# Fitting a nanobody to a mixed polar and nonpolar surface

This site on the tRNA-uridine aminocarboxypropyltransferase from Simiduia presents small nonpolar patches on a helical surface, set among glutamates, glutamines and asparagines and bordered by loops. Covering the patches means displacing water from their polar neighbours too, so a binder has to bury hydrocarbon while replacing the hydrogen bonds it takes away. All structures and outcomes here are computational predictions, and none has been tested experimentally.

Target sequence: MRALCPHCRLSATACLCASAVPLRAATELLVLQHPDEVRHPKNTLRLARLCLPEIQVRVGESPQDFADLPQWIGSRRALLCYPDDTSATLEQVAPPELLIFIDATWRKAYKILQLNPWLQALPRCHFDAAPEGDYRLRKTSRAGGLSTLEAIAYGLNCVESADYSALNQLQALWVERMQGFMPEDVRQRYEP

Starting nanobody: QVQLVESGGGLVQAGGSLRLSCAASRRIFFNYYYAWFRQAPGKEREFVAKINFSGSDTTYGDSVKGRFTISRDNAEYLVYLQMDSLKPEDTAVYYCAAERIFGGYDDGSGRWYWGQGTQVTVSS

The two are predicted to dock like this:
């Protein structure tokens, strides 16, 4: 049996860690991760952390799970990336000090939001500067099918006016290697 | 919408070569798989070639295998189709196509986006 890499969870021959370009973000990042996502085989937060190890992660759903966060956030200007009818366009607001994401399905993200009054009180943002015709990038990480990694990359790009596509390249490589371990008929179901 | 721009088409003698290019914006280039298709007048659109992110896995239609080569330049955000040993039956409009790499696992959103196409005409 070959050991798995403790960081990327692939075998030594498929390990992604050497391909993860180290990145530094001036904007702090917090991800609230639903417990069901921690072991999900298609979770992309682990990949983002290979490039951005300073991402803060809190696993949970209830206020007790996040009890330290209101004090940890303190007075920093924080935005929750959660599109709704009150959310502001990230491209049009002053850059925040902290971006917050929820790593969950949209139904579970809604529940996390409803359970946590401190989170409900944060100003919300969405993405608007997606290229014309890329409807999915504009709609939301919740409804439009962006992965958590994709949302982080786009959010940092908007806030810092900087290129974080190394994250997207790592995700593309990861999908490619995961498809190499699938039976051919299963792989065709996940490719166009 | 994803915007794809093909270039490099034109008129060429049988036995000659052309290289087509497909450009996508830097922001989206790595979120998609890329392929080439073609459509001759009065015929259905035909698969030509497909390439994965690293370029390690390429697939070709039977009619072009051994003559056409798909490649990509990830630093320049370009996908190429090198067409050698061209035949009159290769005359068609060639389309670059893109589909999401990671969009389909949660919401089933495997949707193809098409460029406007570039004409290739092979004279005998």
């Amino acid at each position: 049996m070959r050991a798995l890499c403790p960081h990327c969870r692939l075998s030594a021959t498929a390990c992604l860690c050497a391909s993860a370009v180290p990145l530094r973000a001036a904007t702090e990042l917090l991800v609230l991760q639903h417990p069901d996502e921690v072991r999900h085989p298609k979770n992309t937060l682990r990949l983002a952390r290979l490039c951005l190890p300073e991402i803060q992660v809190r696993v949970g759903e209830s206020p007790q799970d996040f009890a330290d966060l209101p004090q940890w956030i303190g007075s920093r200007r924080a935005l929750l990336c959660y599109p709704d009818d009150t959310s502001a366009t990230l491209e049009q607001v002053a850059p925040p000090e902290l971006l917050i994401f929820i790593d969950a399905t949209w139904r579970k993200a809604y529940k996390i939001l409803q359970l946590n009054p401190w989170l409900q009180a944060l100003p919300r943002c969405h993405f608007d500067a997606a290229p014309e015709g890329d409807y999915r990038l504009r709609k939301t990480s919740r409804a439009g099918g962006l992965s958590t990694l994709e949302a982080i990359a786009y959010g940092l790009n908007c806030v810092e006016s900087a290129d974080y596509s190394a994250l997207n390249q790592l995700q593309a490589l990861w999908v490619e290697r995961m498809q190499g371990f699938m039976p051919e008929d299963v792989r065709q179901r996940y490719e166009p | 919408q994803v915007q794809l721009v093909e270039s490099g088409g034109g008129l060429v003698q049988a036995g000659g070569s052309l290289r087509l290019s497909c450009a996508a914006s830097r922001r989206i280039f790595f979120n998609y798989y890329y392929a080439w298709f073609r459509q001759a007048p009065g015929k259905e659109r035909e698969f030509v070639a497909k390439i994965n992110f690293s370029g390690s896995d390429t697939t070709y239609g039977d009619s072009v295998k051994g003559r056409f080569t798909i490649s990509r330049d990830n630093a320049e955000y370009l996908v190429y189709l090198q067409m050698d040993s061209l035949k009159p039956e290769d005359t068609a409009v060639y389309y670059c196509a893109a589909e999401r790499i990671f969009g389909g696992y949660d919401d089933g959103s495997g949707r193809w986006y098409w460029g406007q196409g570039t004409q290739v005409t092979v004279s005998s």

Numbering runs sequentially along each chain and follows no antibody scheme. In the starting model, CDR1 lies against the target around Y154 and N168, CDR2 meets the helix from Q169 to E176, and CDR3 reaches E150, Q171 and V175. Each candidate adds one or more substitutions to the best design so far and is compared with it. Substituted residues always belong to the nanobody.

## The loops and their margins

The first candidate, T58I/S109P, changes a CDR2 threonine and a CDR3 serine, neither in steady contact with the target. It scores far below the starting design, and no reliable binding pose emerges. Proline may restrict the shape of CDR3, but the contacts offer no explanation, and the two substitutions cannot be separated.

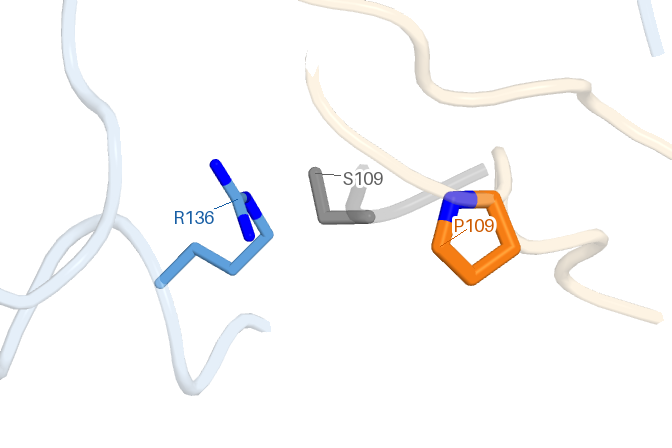
S109P near target R136, overlaid on the earlier pose, with the old side chain gray, the new one orange and the target blue. Dashes in these pictures mark polar contacts in a single prediction; the text goes by what most predictions agree on, which may be fewer bonds.

In R27Q/Y32S/S54D, the original R27 hydrogen-bonds to target Y154, Y32 has no steady partner, and S54 holds target E176 through backbone and side-chain hydrogen bonds. The candidate scores far below the start and cannot be placed with confidence. An aspartate beside that glutamate is plausibly repelled, although either CDR1 change could contribute.

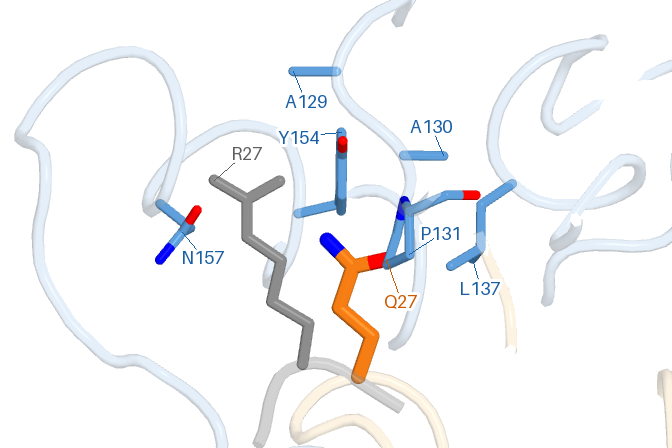
R27Q overlaid on the earlier pose, near target P131, Y154 and N157.

F53A removes the CDR2 ring that rests on target Q169, A172 and L173. On its own it scores far below the start, leaving no convincing pose. The target's small alanine leaves room for a broad side chain to lie against the helix, and a methyl group probably cannot fill that space.

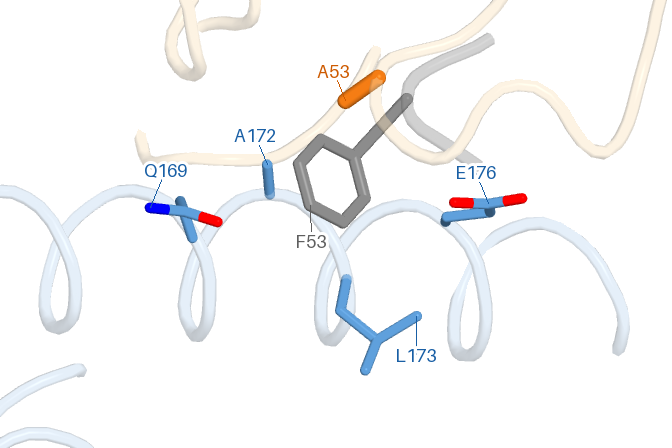
F53A overlaid on the earlier pose, facing target Q169, A172, L173 and E176.

R26I/W112A/Y113F alters an arginine lying against target D163, a tryptophan with no steady target contact, and a tyrosine that grazes target G133. Together they score far below the start, with the complex poorly defined. Losing a large tryptophan might unsettle CDR3 from within, but no single substitution can be blamed.

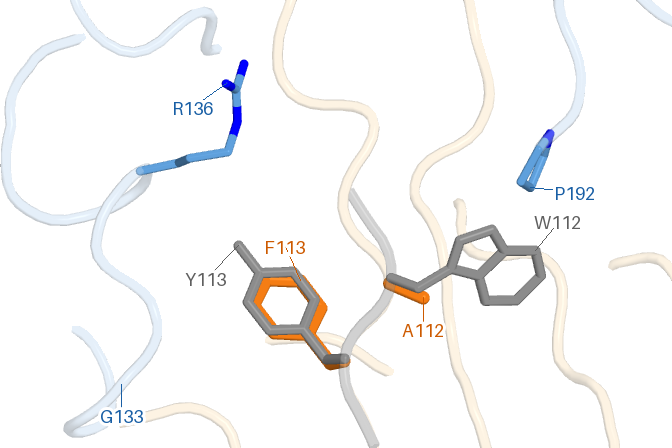
W112A and Y113F overlaid on the earlier pose, with target G133, R136 and P192.

## The helical face under CDR3 and CDR2

F102L replaces a CDR3 ring that touches target K42, T44, S147, Q171, W174 and V175. It scores above the start and becomes the best design so far. The pose shifts, and the leucine lies against only Q171 and V175 of the target. A smaller side chain may let the other loops settle more favorably, so a wide spread of contacts need not mean a good fit.

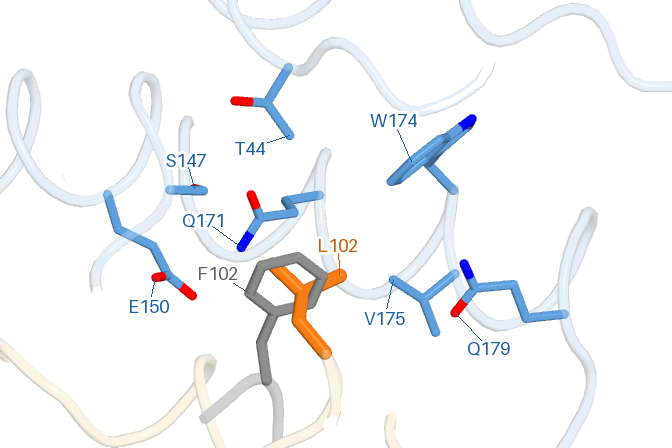
F102L among target T44, S147, Q171, W174 and V175.

With L102 carried forward, F53L makes the same exchange in CDR2. Here F53 covers target Q169, A172, L173 and E176, and makes a backbone hydrogen bond to that glutamate. The result scores far below the F102L design and has no dependable pose. Leucine is still hydrophobic, which suggests that this patch needs the ring's size or flatness as well.

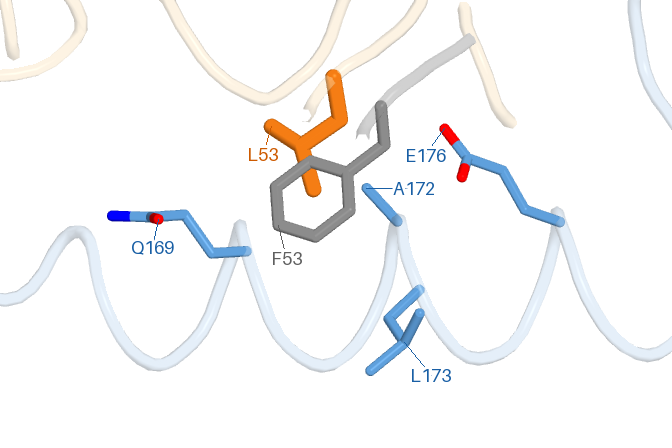
F53L beside target Q169, A172, L173 and E176.

S54L puts a leucine in place of the serine bonded to target E176. It scores far below the best design so far, and the nanobody's placement becomes uncertain. The likely cost is a lost hydroxyl, together with nonpolar bulk next to a carboxylate that needs water or hydrogen-bond donors.

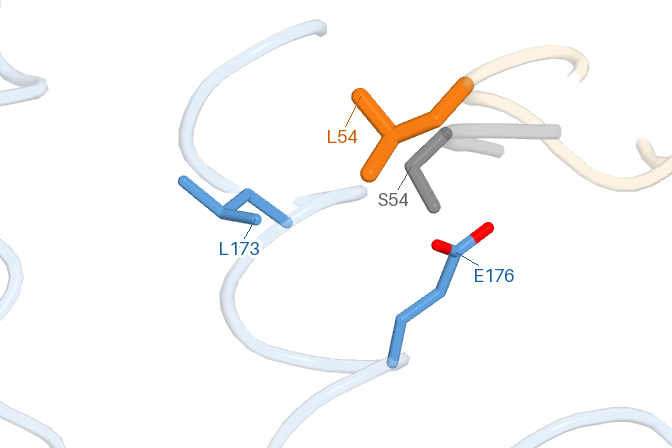
S54L next to target L173 and E176.

## Around the target's glutamates

N31D/D57S/R100N involves all three loops. N31 touches target E150 and hydrogen-bonds to target N168, while D57 has no steady partner. R100 forms a salt bridge with target E150 and bonds to the backbone of target G145. This candidate scores below the best design so far.

In the shifted pose, D31 hydrogen-bonds to target Y154 and N168 but brings its negative charge close to E150, which N100 only brushes. S57 remains unengaged, and R27 and L102 lose their packing against target N157 and V175, respectively. Removing a positive partner for E150 while adding a negative neighbour is the likely problem, though the share of each is unknown.

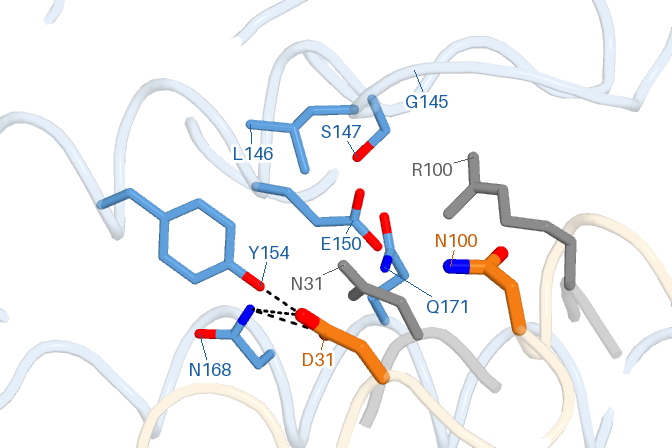
N31D and R100N around target G145, E150, Y154 and N168.

F53S swaps the ring spanning the target helix from Q169 to E176 for a small polar group. It scores far below the F102L design, without a trustworthy pose. As with alanine, the nonpolar patch is probably left uncovered.

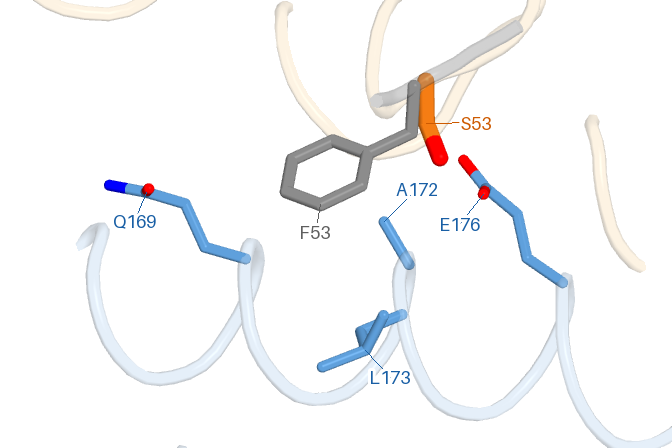
F53S overlaid on the earlier pose, opposite target Q169, A172, L173 and E176.

S54G/E99L removes the hydroxyl that bonds to target E176 and replaces a CDR3 glutamate with no steady target contact. The pair scores far below the best design so far and gives no well-defined complex. Glycine could keep a backbone hydrogen bond, but it lacks the hydroxyl and may loosen the loop. E99L could also disturb CDR3.

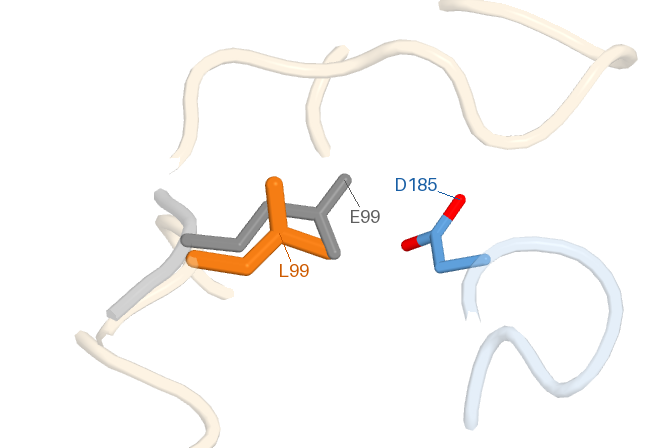
E99L overlaid on the earlier pose, with target D185.

## Toward the target's C-terminal stretch

K50F replaces a CDR2 lysine that only skims target M182 and V186. It scores about level with the best design so far and is not kept. The pose shifts, the new ring settles against target V186, and the nanobody's F47 and T59 both reach target R187. These added contacts seem to bring no net benefit.

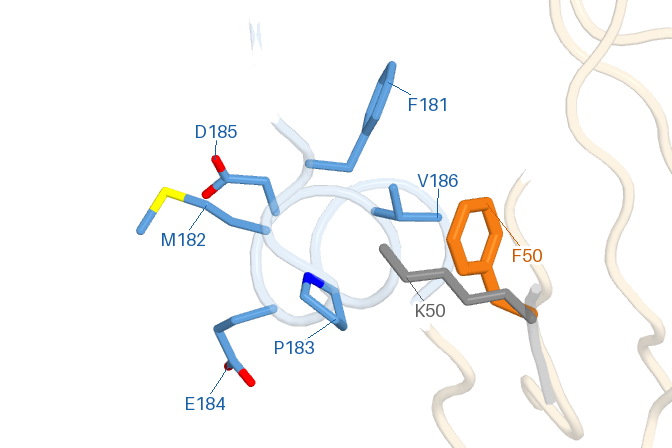
K50F beside the target stretch from F181 to V186.

Y33R/G103A changes a CDR1 tyrosine in light contact with target V175 and a CDR3 glycine with no steady partner. This pair scores above the F102L design, and both substitutions are carried forward. R33 merely grazes target V175 and Q179, and A103 makes no steady contact.

The larger differences lie elsewhere in a shifted pose. The nanobody's S56 and Y113 gain hydrogen bonds to target E176 and D134, respectively, and its Y105 meets target K42. Meanwhile R27 loses its packing against target N157, as does L102 against target V175. The benefit is probably indirect, through loop shape or orientation, and cannot be assigned to either substitution.

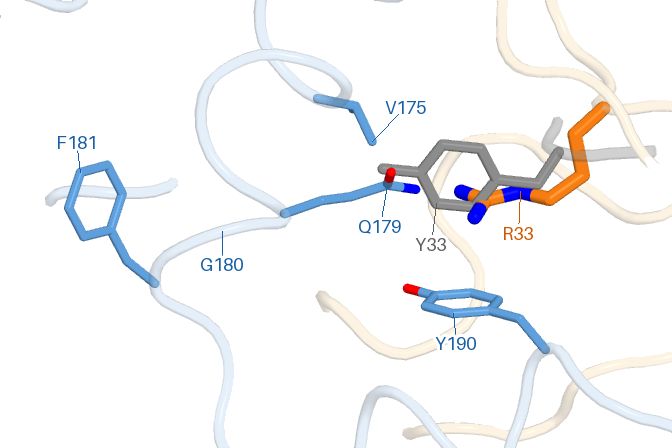
Y33R near target V175, Q179 and Y190.

## The CDR2 tip and the surrounding loops

In Y32F/F53I/D107E, the original Y32 brushes target Y135, F53 lies on target Q169, A172 and L173, and D107 has no steady partner. The candidate scores far below the best design so far, and its pose is unreliable. Isoleucine is probably a poor stand-in for the ring, in line with the single substitutions at 53, though the other changes may add to the loss.

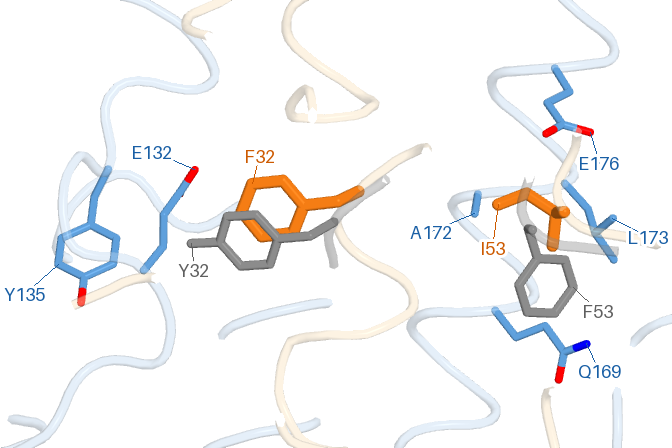
F53I and Y32F with target Y135, Q169, A172 and L173.

S54T/S109P adds a methyl group to the serine that bonds to target E176 and puts proline at an unengaged CDR3 position. It too scores far below the best design so far, with no clear placement. Threonine keeps the hydroxyl, but its branch may crowd a closely fitted turn. The proline's part is not isolated.

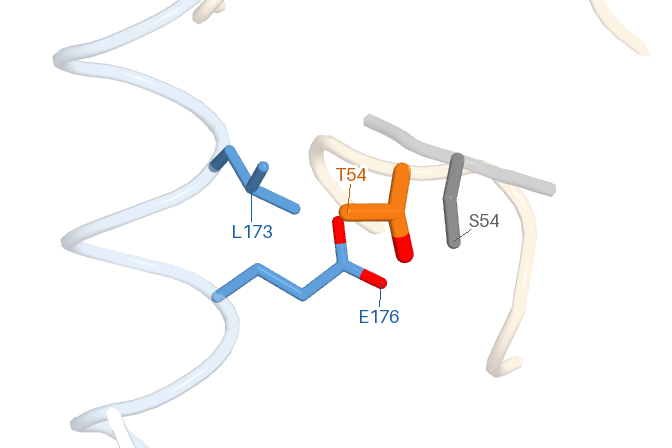
S54T overlaid on the earlier pose, beside target L173 and E176.

S54H changes only that serine, the partner of target E176. Scoring far below the best design so far, it also lacks a credible pose. Histidine can donate a hydrogen bond, so the position appears to need serine's compact geometry as well as polarity.

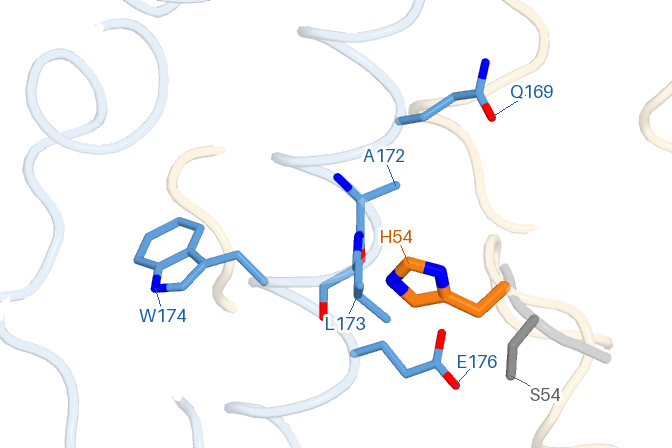
S54H overlaid on the earlier pose, near target A172, L173 and E176.

I28T/S54T/S109P replaces a CDR1 isoleucine that just reaches target E132, along with the serine bonded to target E176 and the unengaged S109. The combination scores far below the best design so far and yields no confident complex. Evidently I28T does not compensate for the other two substitutions.

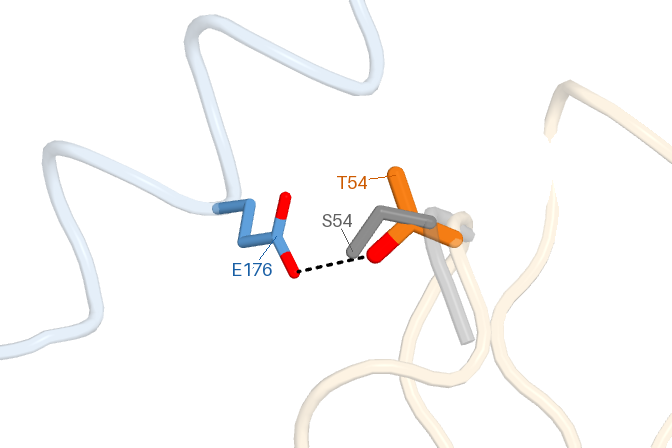
S54T beside target E176.

I28T/T58I/S109P again replaces the isoleucine grazing target E132, this time with two residues that lack steady target contacts. It scores above the best design so far, and all three substitutions are kept. T28 now rests against target Y135, while I58 and P109 remain unengaged. F53 regains packing and a backbone hydrogen bond with target E176 as the nanobody's N52 and S56 lose their hydrogen bonds to it, and I101 picks up target Q171.

The previous candidate differs only at 54 and 58, which points toward S54T as its liability without proving it. T58I/S109P also scores far below the start when applied to that sequence, so its effect appears to depend on the accompanying substitutions.

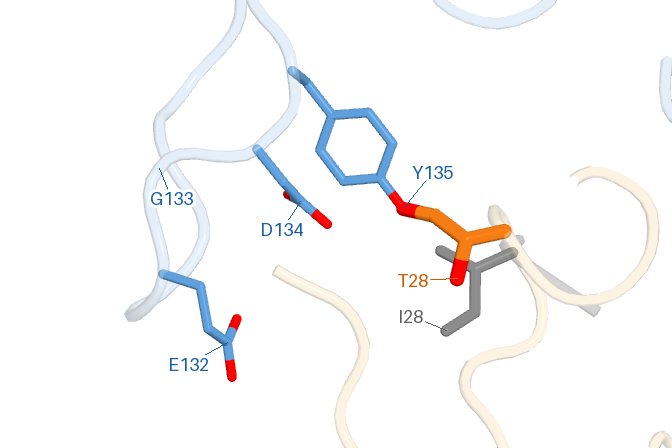
I28T alongside target E132, G133, D134 and Y135.

F53L/I101K/Y113F changes the ring on the target helix, an isoleucine lying against target Q171, A172 and V175, and a tyrosine now without a steady partner. It scores far below the best design so far, with no reliable pose. F53L alone is already costly in an earlier design, and a lysine charge on the nonpolar patch may compound the loss.

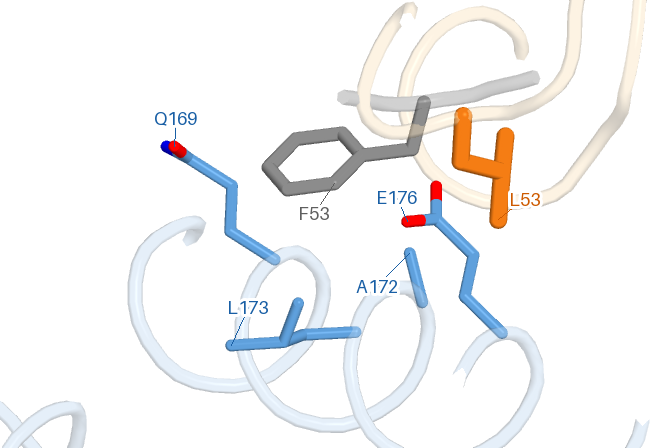
F53L overlaid on the earlier pose, against target Q169, A172, L173 and E176.

## The interface as a whole

The best design overall carries I28T/Y33R/T58I/F102L/G103A/S109P. It scores far above the start, and its interface is predicted with moderate confidence.

Final sequence: QVQLVESGGGLVQAGGSLRLSCAASRRTFFNYRYAWFRQAPGKEREFVAKINFSGSDITYGDSVKGRFTISRDNAEYLVYLQMDSLKPEDTAVYYCAAERILAGYDDGPGRWYWGQGTQVTVSS

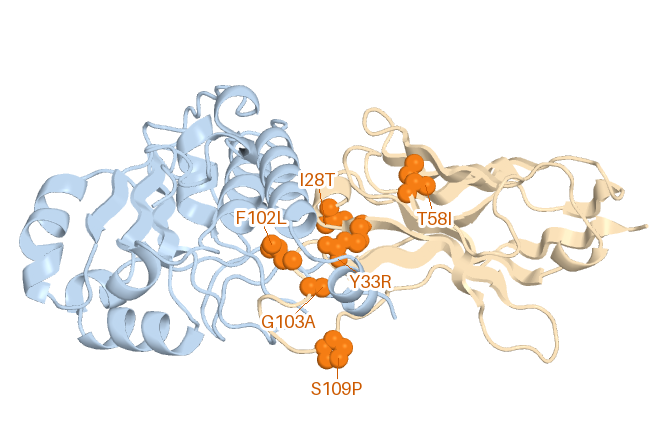
The whole final complex, with the target pale blue, the nanobody pale orange and side chains that differ from the start as orange spheres.

The predictions favor a binder that meets the target helix with a flat ring and a small hydrogen-bond donor side by side: F53 over target Q169, A172 and L173, and S54 at target E176. Every candidate that changes either scores far below its parent. The clearest evidence comes from the single substitutions, alanine, leucine and serine at 53, and leucine and histidine at 54.

In CDR3, the favored design has nonpolar I101 against target A172 and V175, leucine in preference to phenylalanine at 102, and positively charged R100 at target E150. Of these, only the choice at 102 is tested alone. CDR1 contributes the F30 ring against target S165, N168 and Q169, a neutral N31 bonded to target N168, and R27 bonded to target Y154 and N157. Modelled salt bridges also join K50 to target E191 and D107 to target R142.

The predictions argue against negative charge near the target's E150 or E176 and against a charged residue at binder position 101, although that evidence comes from combined substitutions. Positions with little direct contact can still matter and are best judged in context. Above all, the predictions favor keeping the ring at 53 and avoiding extra bulk at 54.